Interviewer: The target is an acetyltransferase-like enzyme of the isoleucine patch superfamily, from Actinomycetes, possibly just one domain: MSNKLARLLVEKRAGLRYRLAQLGMPVMRAAFGGIGAGTVVVSPLMLMGVERISIGSGVLVRDGAWLATEGAGSSLVIGDGCYIGHRVHLHSIDPVELGRRCVLADNVMVTSTDHERADRHGVHGTGAVTIGDDVFLGQNVVVLGGVQIGDGATVAAGAVVVSDVPAGAVVGGVPAKQLRSRSA

The starting design is a 64-residue minibinder: MLSEEQIERAKKILKKRGFSSLDENSAESVDKMRRFVFENLDEFSDEDVFEVYVALREMRILLS

A model of the two together, with the target as the first chain:
Amino acid sequence: MSNKLARLLVEKRAGLRYRLAQLGMPVMRAAFGGIGAGTVVVSPLMLMGVERISIGSGVLVRDGAWLATEGAGSSLVIGDGCYIGHRVHLHSIDPVELGRRCVLADNVMVTSTDHERADRHGVHGTGAVTIGDDVFLGQNVVVLGGVQIGDGATVAAGAVVVSDVPAGAVVGGVPAKQLRSRSA
Amino acid sequence: MLSEEQIERAKKILKKRGFSSLDENSAESVDKMRRFVFENLDEFSDEDVFEVYVALREMRILLS
């Protein structure tokens, strides 16, 4: 076998993963609380509490995702048309909701609660996370519990979001702060 | 680096795979582009898929 042929075969494996994942979707759809038409979940790393996970239509979940719900009050909702990057970790202890057409780049983590932080700070009911429509979360972003991210917001790569992000805002850094004004 | 450049690059990616270009910027055209990618996932590299989804989001925001 020539080195060129071997390289082609190795590189074309990506397309085969999609087809295999598509073949597995009837089982996924039967197990999850809901999965809309055309959604594909590719080679997930961890799935837990899937009966409390609802994924809309036309969603692409990339390789290595960790989608988890824990406990009776947990729920994870992913709206239509979202792109969920490789190794994205969405963890619901309190409700986590993503709107439609969001783009989460690789290695994003969204957690609905920080039990250790909540205990230290005495905060009640701060775990739920709501992310609106058309939100972009850059590579390696972390969203902590109790945060609301408004429609159309952009969160720069590497940011840690600890407080609400206004609709249309562009934020970044650790902790995330608005990077530009909305002033005309 | 501009949103317009991202949108044009995404349209070129789609055209290269046989997508018929729509001149109008509409929610329907954005949905058609997303559907085309989804129906032909094995034709695109992972990076191309991501770039298209980013561009489709940008297009959707411009429509709002």

How does it sit?

Designer: Its second and third helices lie across the target's strands and loops and reach a helix containing target Tyr18. Binder Phe38 and Leu41 meet target Leu60, while binder Val49, Phe50 and Tyr53 surround target Tyr83. Binder Asp42 and Asp46 pair with target arginines, and binder Arg57 reaches the loops around target Asp134 and Ala153. All structures and outcomes here are computed predictions, plausible but unverified by measurement.

Interviewer: Is Tyr53Phe predicted to outperform the starting design?

Designer: Yes, it outperforms and becomes the parent sequence. Tyrosine touches only target Tyr83, whereas phenylalanine also reaches target Leu60 and Cys82. Shedding the hydroxyl probably lets the ring settle into this largely nonpolar patch.

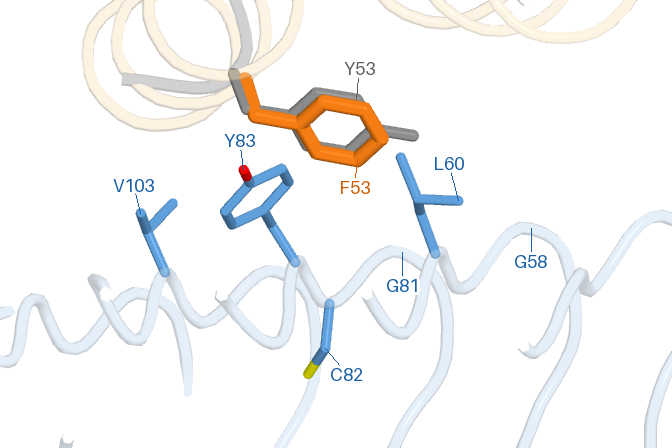
Tyr53Phe near target Leu60, Cys82 and Tyr83, with the old side chain gray, the new one orange and target residues blue. Dashes in these pictures mark polar contacts in a single prediction; the discussion ignores those that don't recur across predictions.

Interviewer: I'm tempted to drop Arg57Lys from the panel. Would that mean missing a better binder?

Designer: No, drop it; predicted binding declines. Arginine hydrogen-bonds to target Thr154 and the backbone of Asp134, Gly152 and Ala153. Lysine keeps the charge but merely rests against target Val103 and Asp134, suggesting that arginine's broad, branched tip matters.

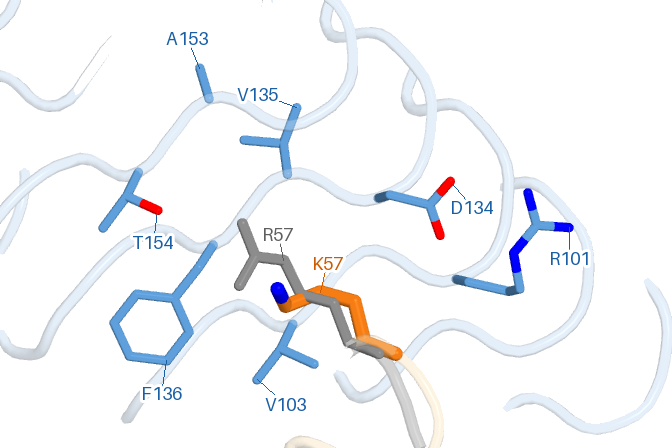
Arg57Lys near target Val103, Asp134, Ala153 and Thr154.

Interviewer: Does the candidate with Phe38Leu and Ala55Gly lose affinity?

Designer: No, it gains predicted affinity, and both replacements enter the parent sequence. Leucine keeps target Gly58 and Leu60, gives up Val40 and Val59, and adds a backbone hydrogen bond to Gln22. Binder Arg34 now meets target Gly58, and binder Leu41 meets target Val40. Position 55 has no steady target contact either way. The smaller leucine may let its helix sit better, but neither replacement can be credited alone.

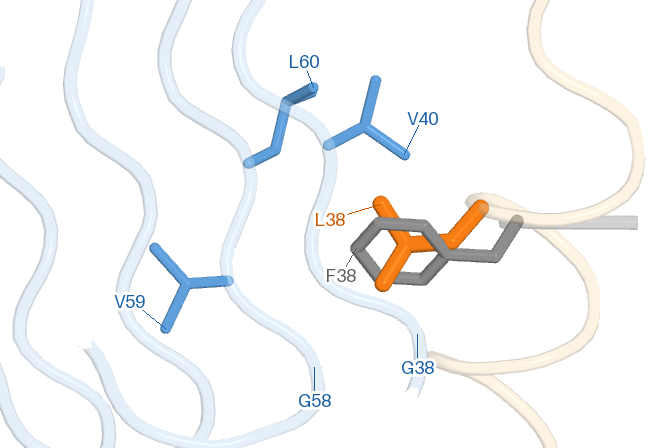
Phe38Leu near target Val40, Gly58, Val59 and Leu60.

Interviewer: Does Val49Ile outperform the parent sequence?

Designer: No, they are predicted to perform alike, so valine stays. Both side chains lean on target Tyr83, and the extra carbon finds no new partner.

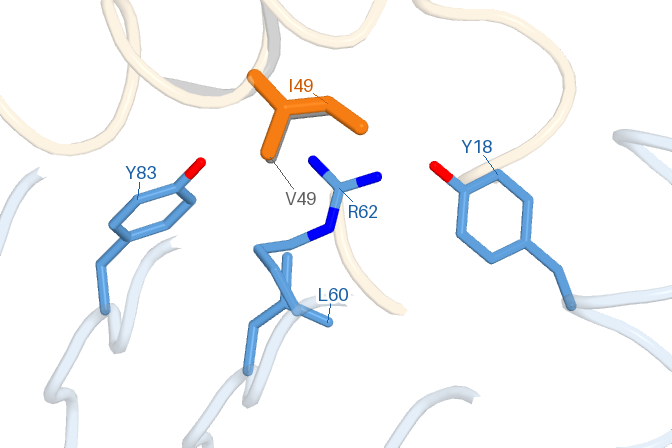
Val49Ile near target Leu60, Arg62 and Tyr83.

Interviewer: Would dropping Leu38Tyr with Asp42Glu mean missing a better binder?

Designer: No, drop it; predicted binding declines sharply. Glutamate keeps aspartate's contact with target Gly15 and salt bridge to Arg19. Tyrosine trades the bond to target Gln22 for bonds to Tyr18 and the Gly58 backbone, but loses Leu60, while binder Arg34 leaves target Gly58. The visible disruption centers on position 38, though this pair cannot separate the effects.

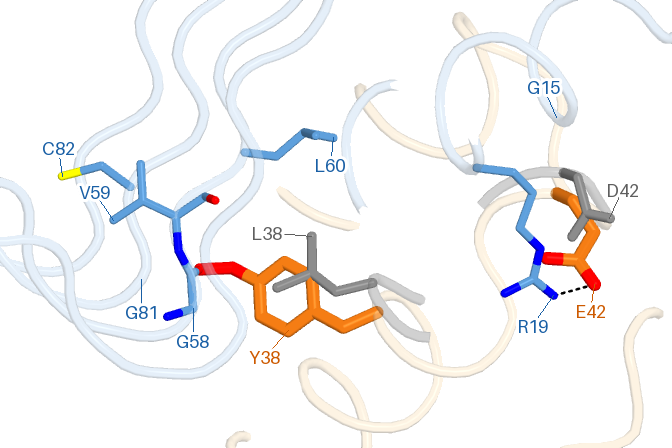
Leu38Tyr and Asp42Glu near target Gly15, Arg19, Gly58 and Leu60.

Interviewer: Does Leu41Ile lose affinity?

Designer: No, predicted affinity is preserved, and leucine stays. Isoleucine keeps target Tyr18 but lets go of Val40 and Leu60, and binder Asp46 loses its hydrogen bonds to target Tyr18 and His86. The contacts don't explain why this costs so little.

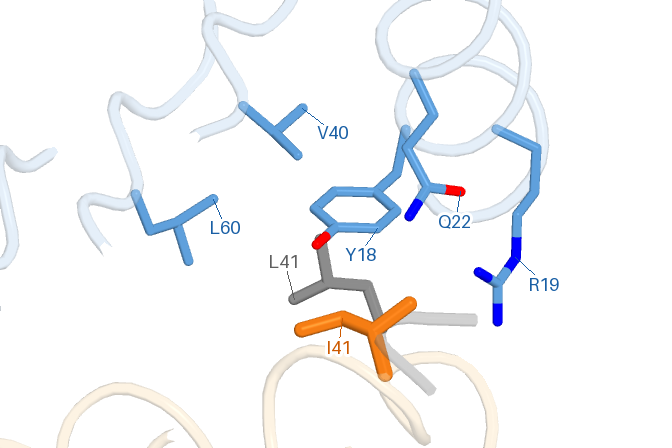
Leu41Ile near target Tyr18, Val40 and Leu60.

Interviewer: Does Phe53Leu outperform the parent sequence?

Designer: No, it underperforms badly in the prediction. Leucine holds target Tyr83 but loses Cys82, and binder Arg34 and Leu38 both slip off target Gly58. A flat ring seems to fill this spot in a way that also steadies the neighboring helix.

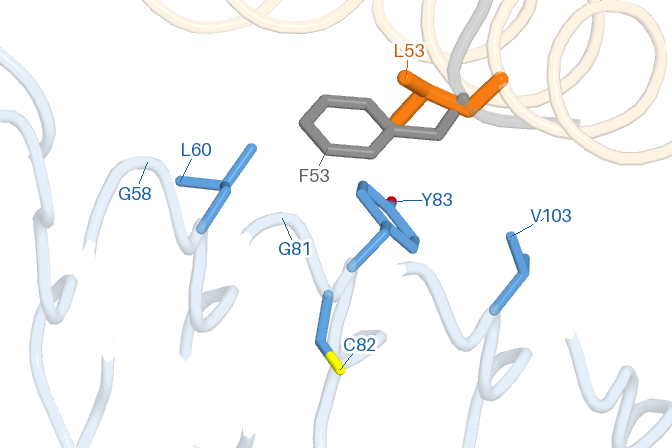
Phe53Leu near target Gly58, Cys82 and Tyr83.

Interviewer: Suppose I drop Leu38Tyr as a single replacement. Am I missing a better binder?

Designer: No, predicted binding falls steeply, so tyrosine does harm even without Asp42Glu. It hydrogen-bonds to the backbone of target Gly58 but loses Leu60 and Gln22. Binder Arg34 leaves target Gly58, and binder Leu41 leaves target Val40. The bulky ring apparently disturbs more than its new bond repays.

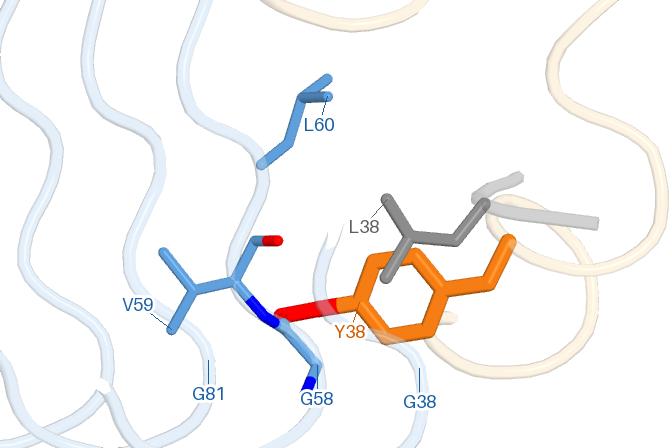
Leu38Tyr near target Gly58, Val59 and Leu60.

Interviewer: Does Arg57Glu with Ile61Thr lose affinity?

Designer: Yes, much of the predicted affinity is lost. Glutamate forfeits arginine's hydrogen bonds and puts a negative charge beside target Asp134. Threonine only grazes that aspartate, where isoleucine rests against it. Repulsion and lost bonds are likely causes, though threonine may contribute.

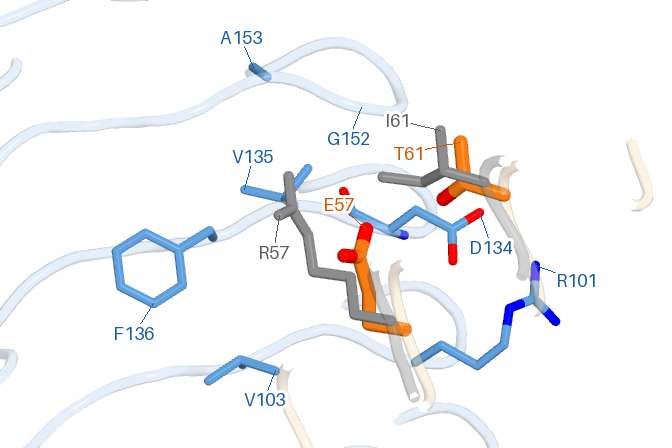
Arg57Glu and Ile61Thr near target Arg101, Val103 and Asp134.

Interviewer: Does Asp46Trp with Phe50Trp outperform the parent sequence?

Designer: No, it is predicted to underperform by a wide margin. Asp46 forms salt bridges with target Arg17 and Arg62 and hydrogen bonds with Tyr18 and His86; tryptophan hardly reaches that polar cluster. Trp50 keeps phenylalanine's partners, target Tyr83, Val103, Ala105 and Phe136. That points toward the lost acid, although crowding at position 50 remains possible.

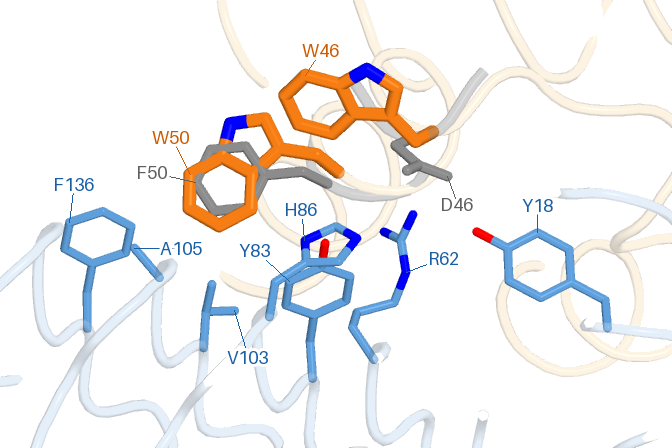
Asp46Trp and Phe50Trp near target Arg62, Tyr83, His86 and Phe136.

Interviewer: If I drop Lys16Glu with Leu38Arg, do I miss a better binder?

Designer: No, drop it; predicted binding declines. Position 16, in the binder's first helix, makes no lasting target contact with either residue. Arg38 keeps target Gly58 but loses Leu60, and binder Arg34 shifts toward the like charge of target Arg101. A long, charged side chain may suit Leu60 poorly, but Lys16Glu could also play a part.

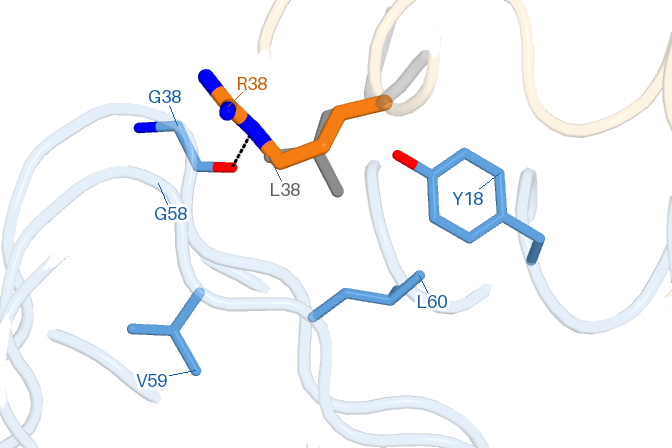
Leu38Arg near target Tyr18, Gly58 and Leu60.

Interviewer: Does Arg34Glu with Phe50Ile lose affinity?

Designer: Yes, the predicted loss is large. Arg34 lies against target Gly58 and Gly81, whereas glutamate just brushes Gly58. Isoleucine keeps target Tyr83 and Ala105 but falls short of Val103 and Phe136. The whole binder shifts, bringing its Asp42 to target Lys12. Either shorter side chain could be unseating it.

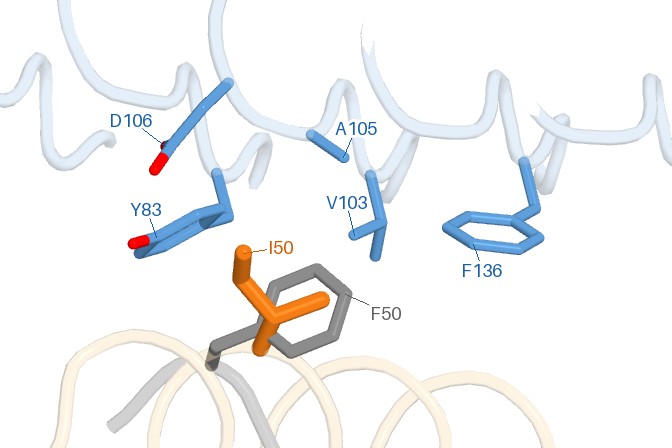
Phe50Ile near target Tyr83, Val103, Ala105 and Phe136.

Interviewer: Does Arg57Ala outperform the parent sequence?

Designer: No, it underperforms heavily in the model. Alanine makes none of arginine's hydrogen bonds and scarcely reaches the target. Binder Val49 also loses target Tyr83, and binder Phe50 loses target Val103, so arginine probably anchors much of the third helix.

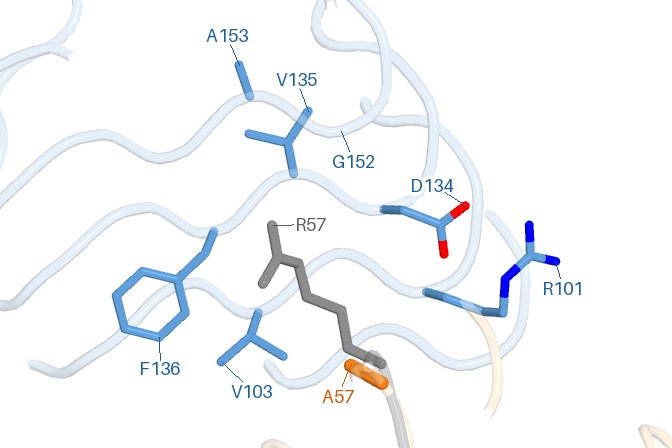
Arg57Ala near target Val103, Asp134, Phe136 and Ala153.

Interviewer: I'm tempted to drop Arg57Val with Arg60Asp. Would I miss a better binder?

Designer: No, predicted binding is far weaker. Asp60 turns a like-charge encounter with target Arg101 into a salt bridge, but sits near the negative target Asp134. Valine retains only target Val103. Whatever the new bridge offers, it seems unable to make up for Arg57's hydrogen bonds.

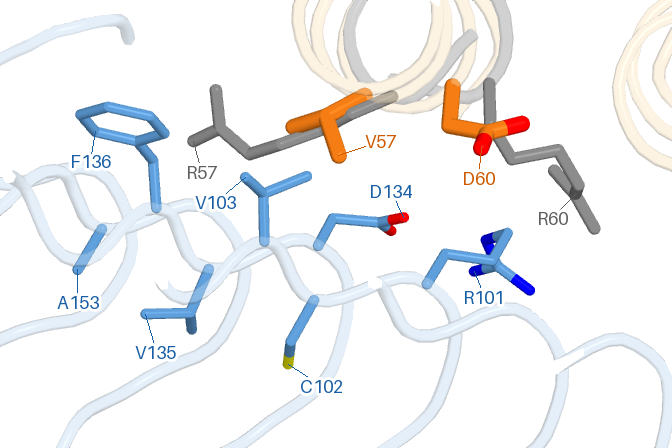
Arg57Val and Arg60Asp near target Arg101, Val103 and Asp134.

Interviewer: Does Leu41Met lose affinity?

Designer: No, modelled affinity is preserved, and leucine again stays. Methionine holds target Tyr18 and Leu60 while losing Val40, and binder Leu38's backbone bond moves from target Gln22 to Tyr18. Position 41 appears to accept several nonpolar shapes that reach Tyr18.

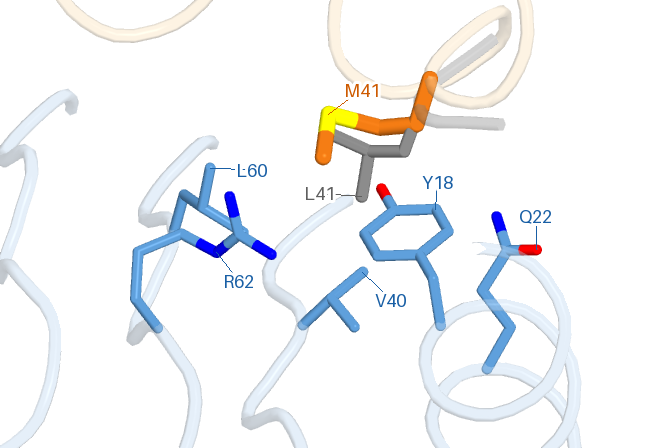
Leu41Met near target Tyr18, Val40 and Leu60.

Interviewer: Does Phe53Leu with Arg57Tyr outperform the parent sequence?

Designer: No, it is predicted to do far worse. The model cannot place this candidate reliably, so its contacts are unknown. It removes both the ring beside target Cys82 and the arginine bonded to the target's loops, and Phe53Leu is already costly alone.

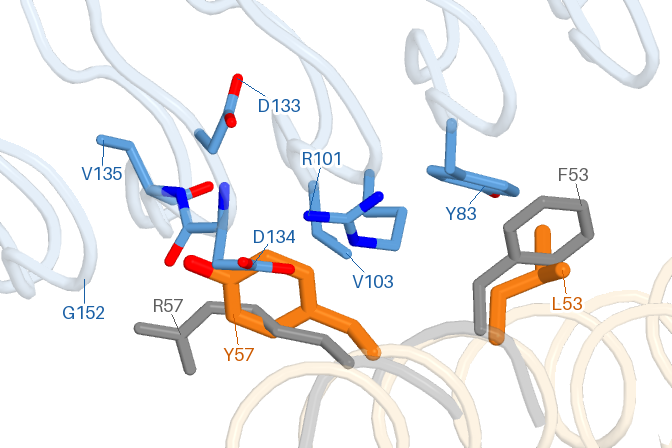
Phe53Leu and Arg57Tyr, laid onto the parent sequence's pose, near target Tyr83, Val103 and Asp134.

Interviewer: Would leaving out Phe50Asn with Phe53Tyr mean missing a better binder?

Designer: No, leave it out; predicted binding declines greatly. No dependable pose emerges, so there are no new contacts to interpret. Both phenylalanines flanking target Tyr83 give way to more polar residues, which plausibly weakens the hydrophobic center of the interface.

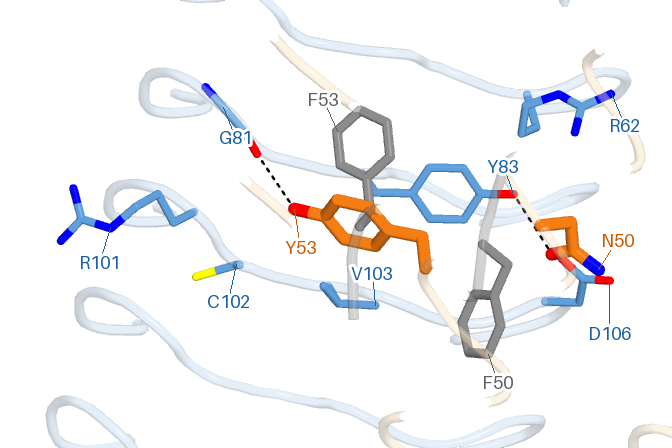
Phe50Asn and Phe53Tyr near target Arg62, Tyr83 and Val103.

Interviewer: Which design comes out best overall?

Designer: The one carrying Phe38Leu, Tyr53Phe and Ala55Gly. It is predicted to bind far better than the start, with a confidently modelled interface: MLSEEQIERAKKILKKRGFSSLDENSAESVDKMRRFVLENLDEFSDEDVFEVFVGLREMRILLS

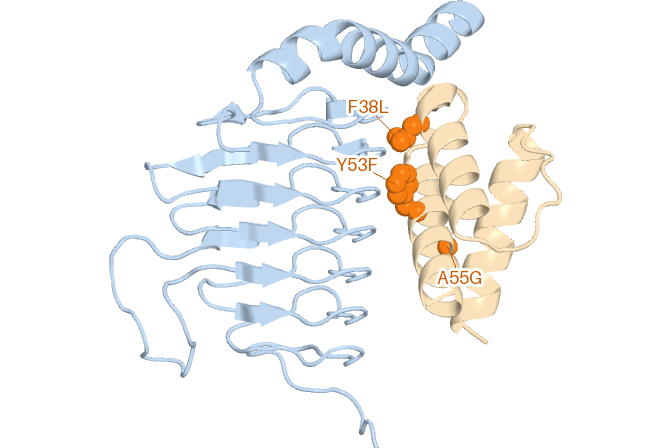
The final complex, with the target pale blue, the binder pale orange and side chains that differ from the start as orange spheres.

Interviewer: What does this target want from a binder?

Designer: The predictions favor arginine at binder position 57, bonding to the target's loops at Asp134 and Gly152 to Thr154; even lysine falls short. They favor phenylalanine at 53, against target Cys82 and Tyr83, over tyrosine or leucine. At 38, they favor compact, nonpolar leucine beside target Gly58 and Leu60.

They also support keeping Phe50 on the hydrophobic patch between target Tyr83 and Phe136, Asp46 between target Arg17 and Arg62, and Arg34 by target Gly58, though that evidence comes from paired replacements. Binder Asp42 supplies an acid for target Arg19. Positions 41 and 49 tolerate the similar nonpolar residues tried.

The changes to avoid are tyrosine and probably arginine at 38, smaller or polar residues in place of the central rings, and anything that sacrifices the polar networks at 46 and 57.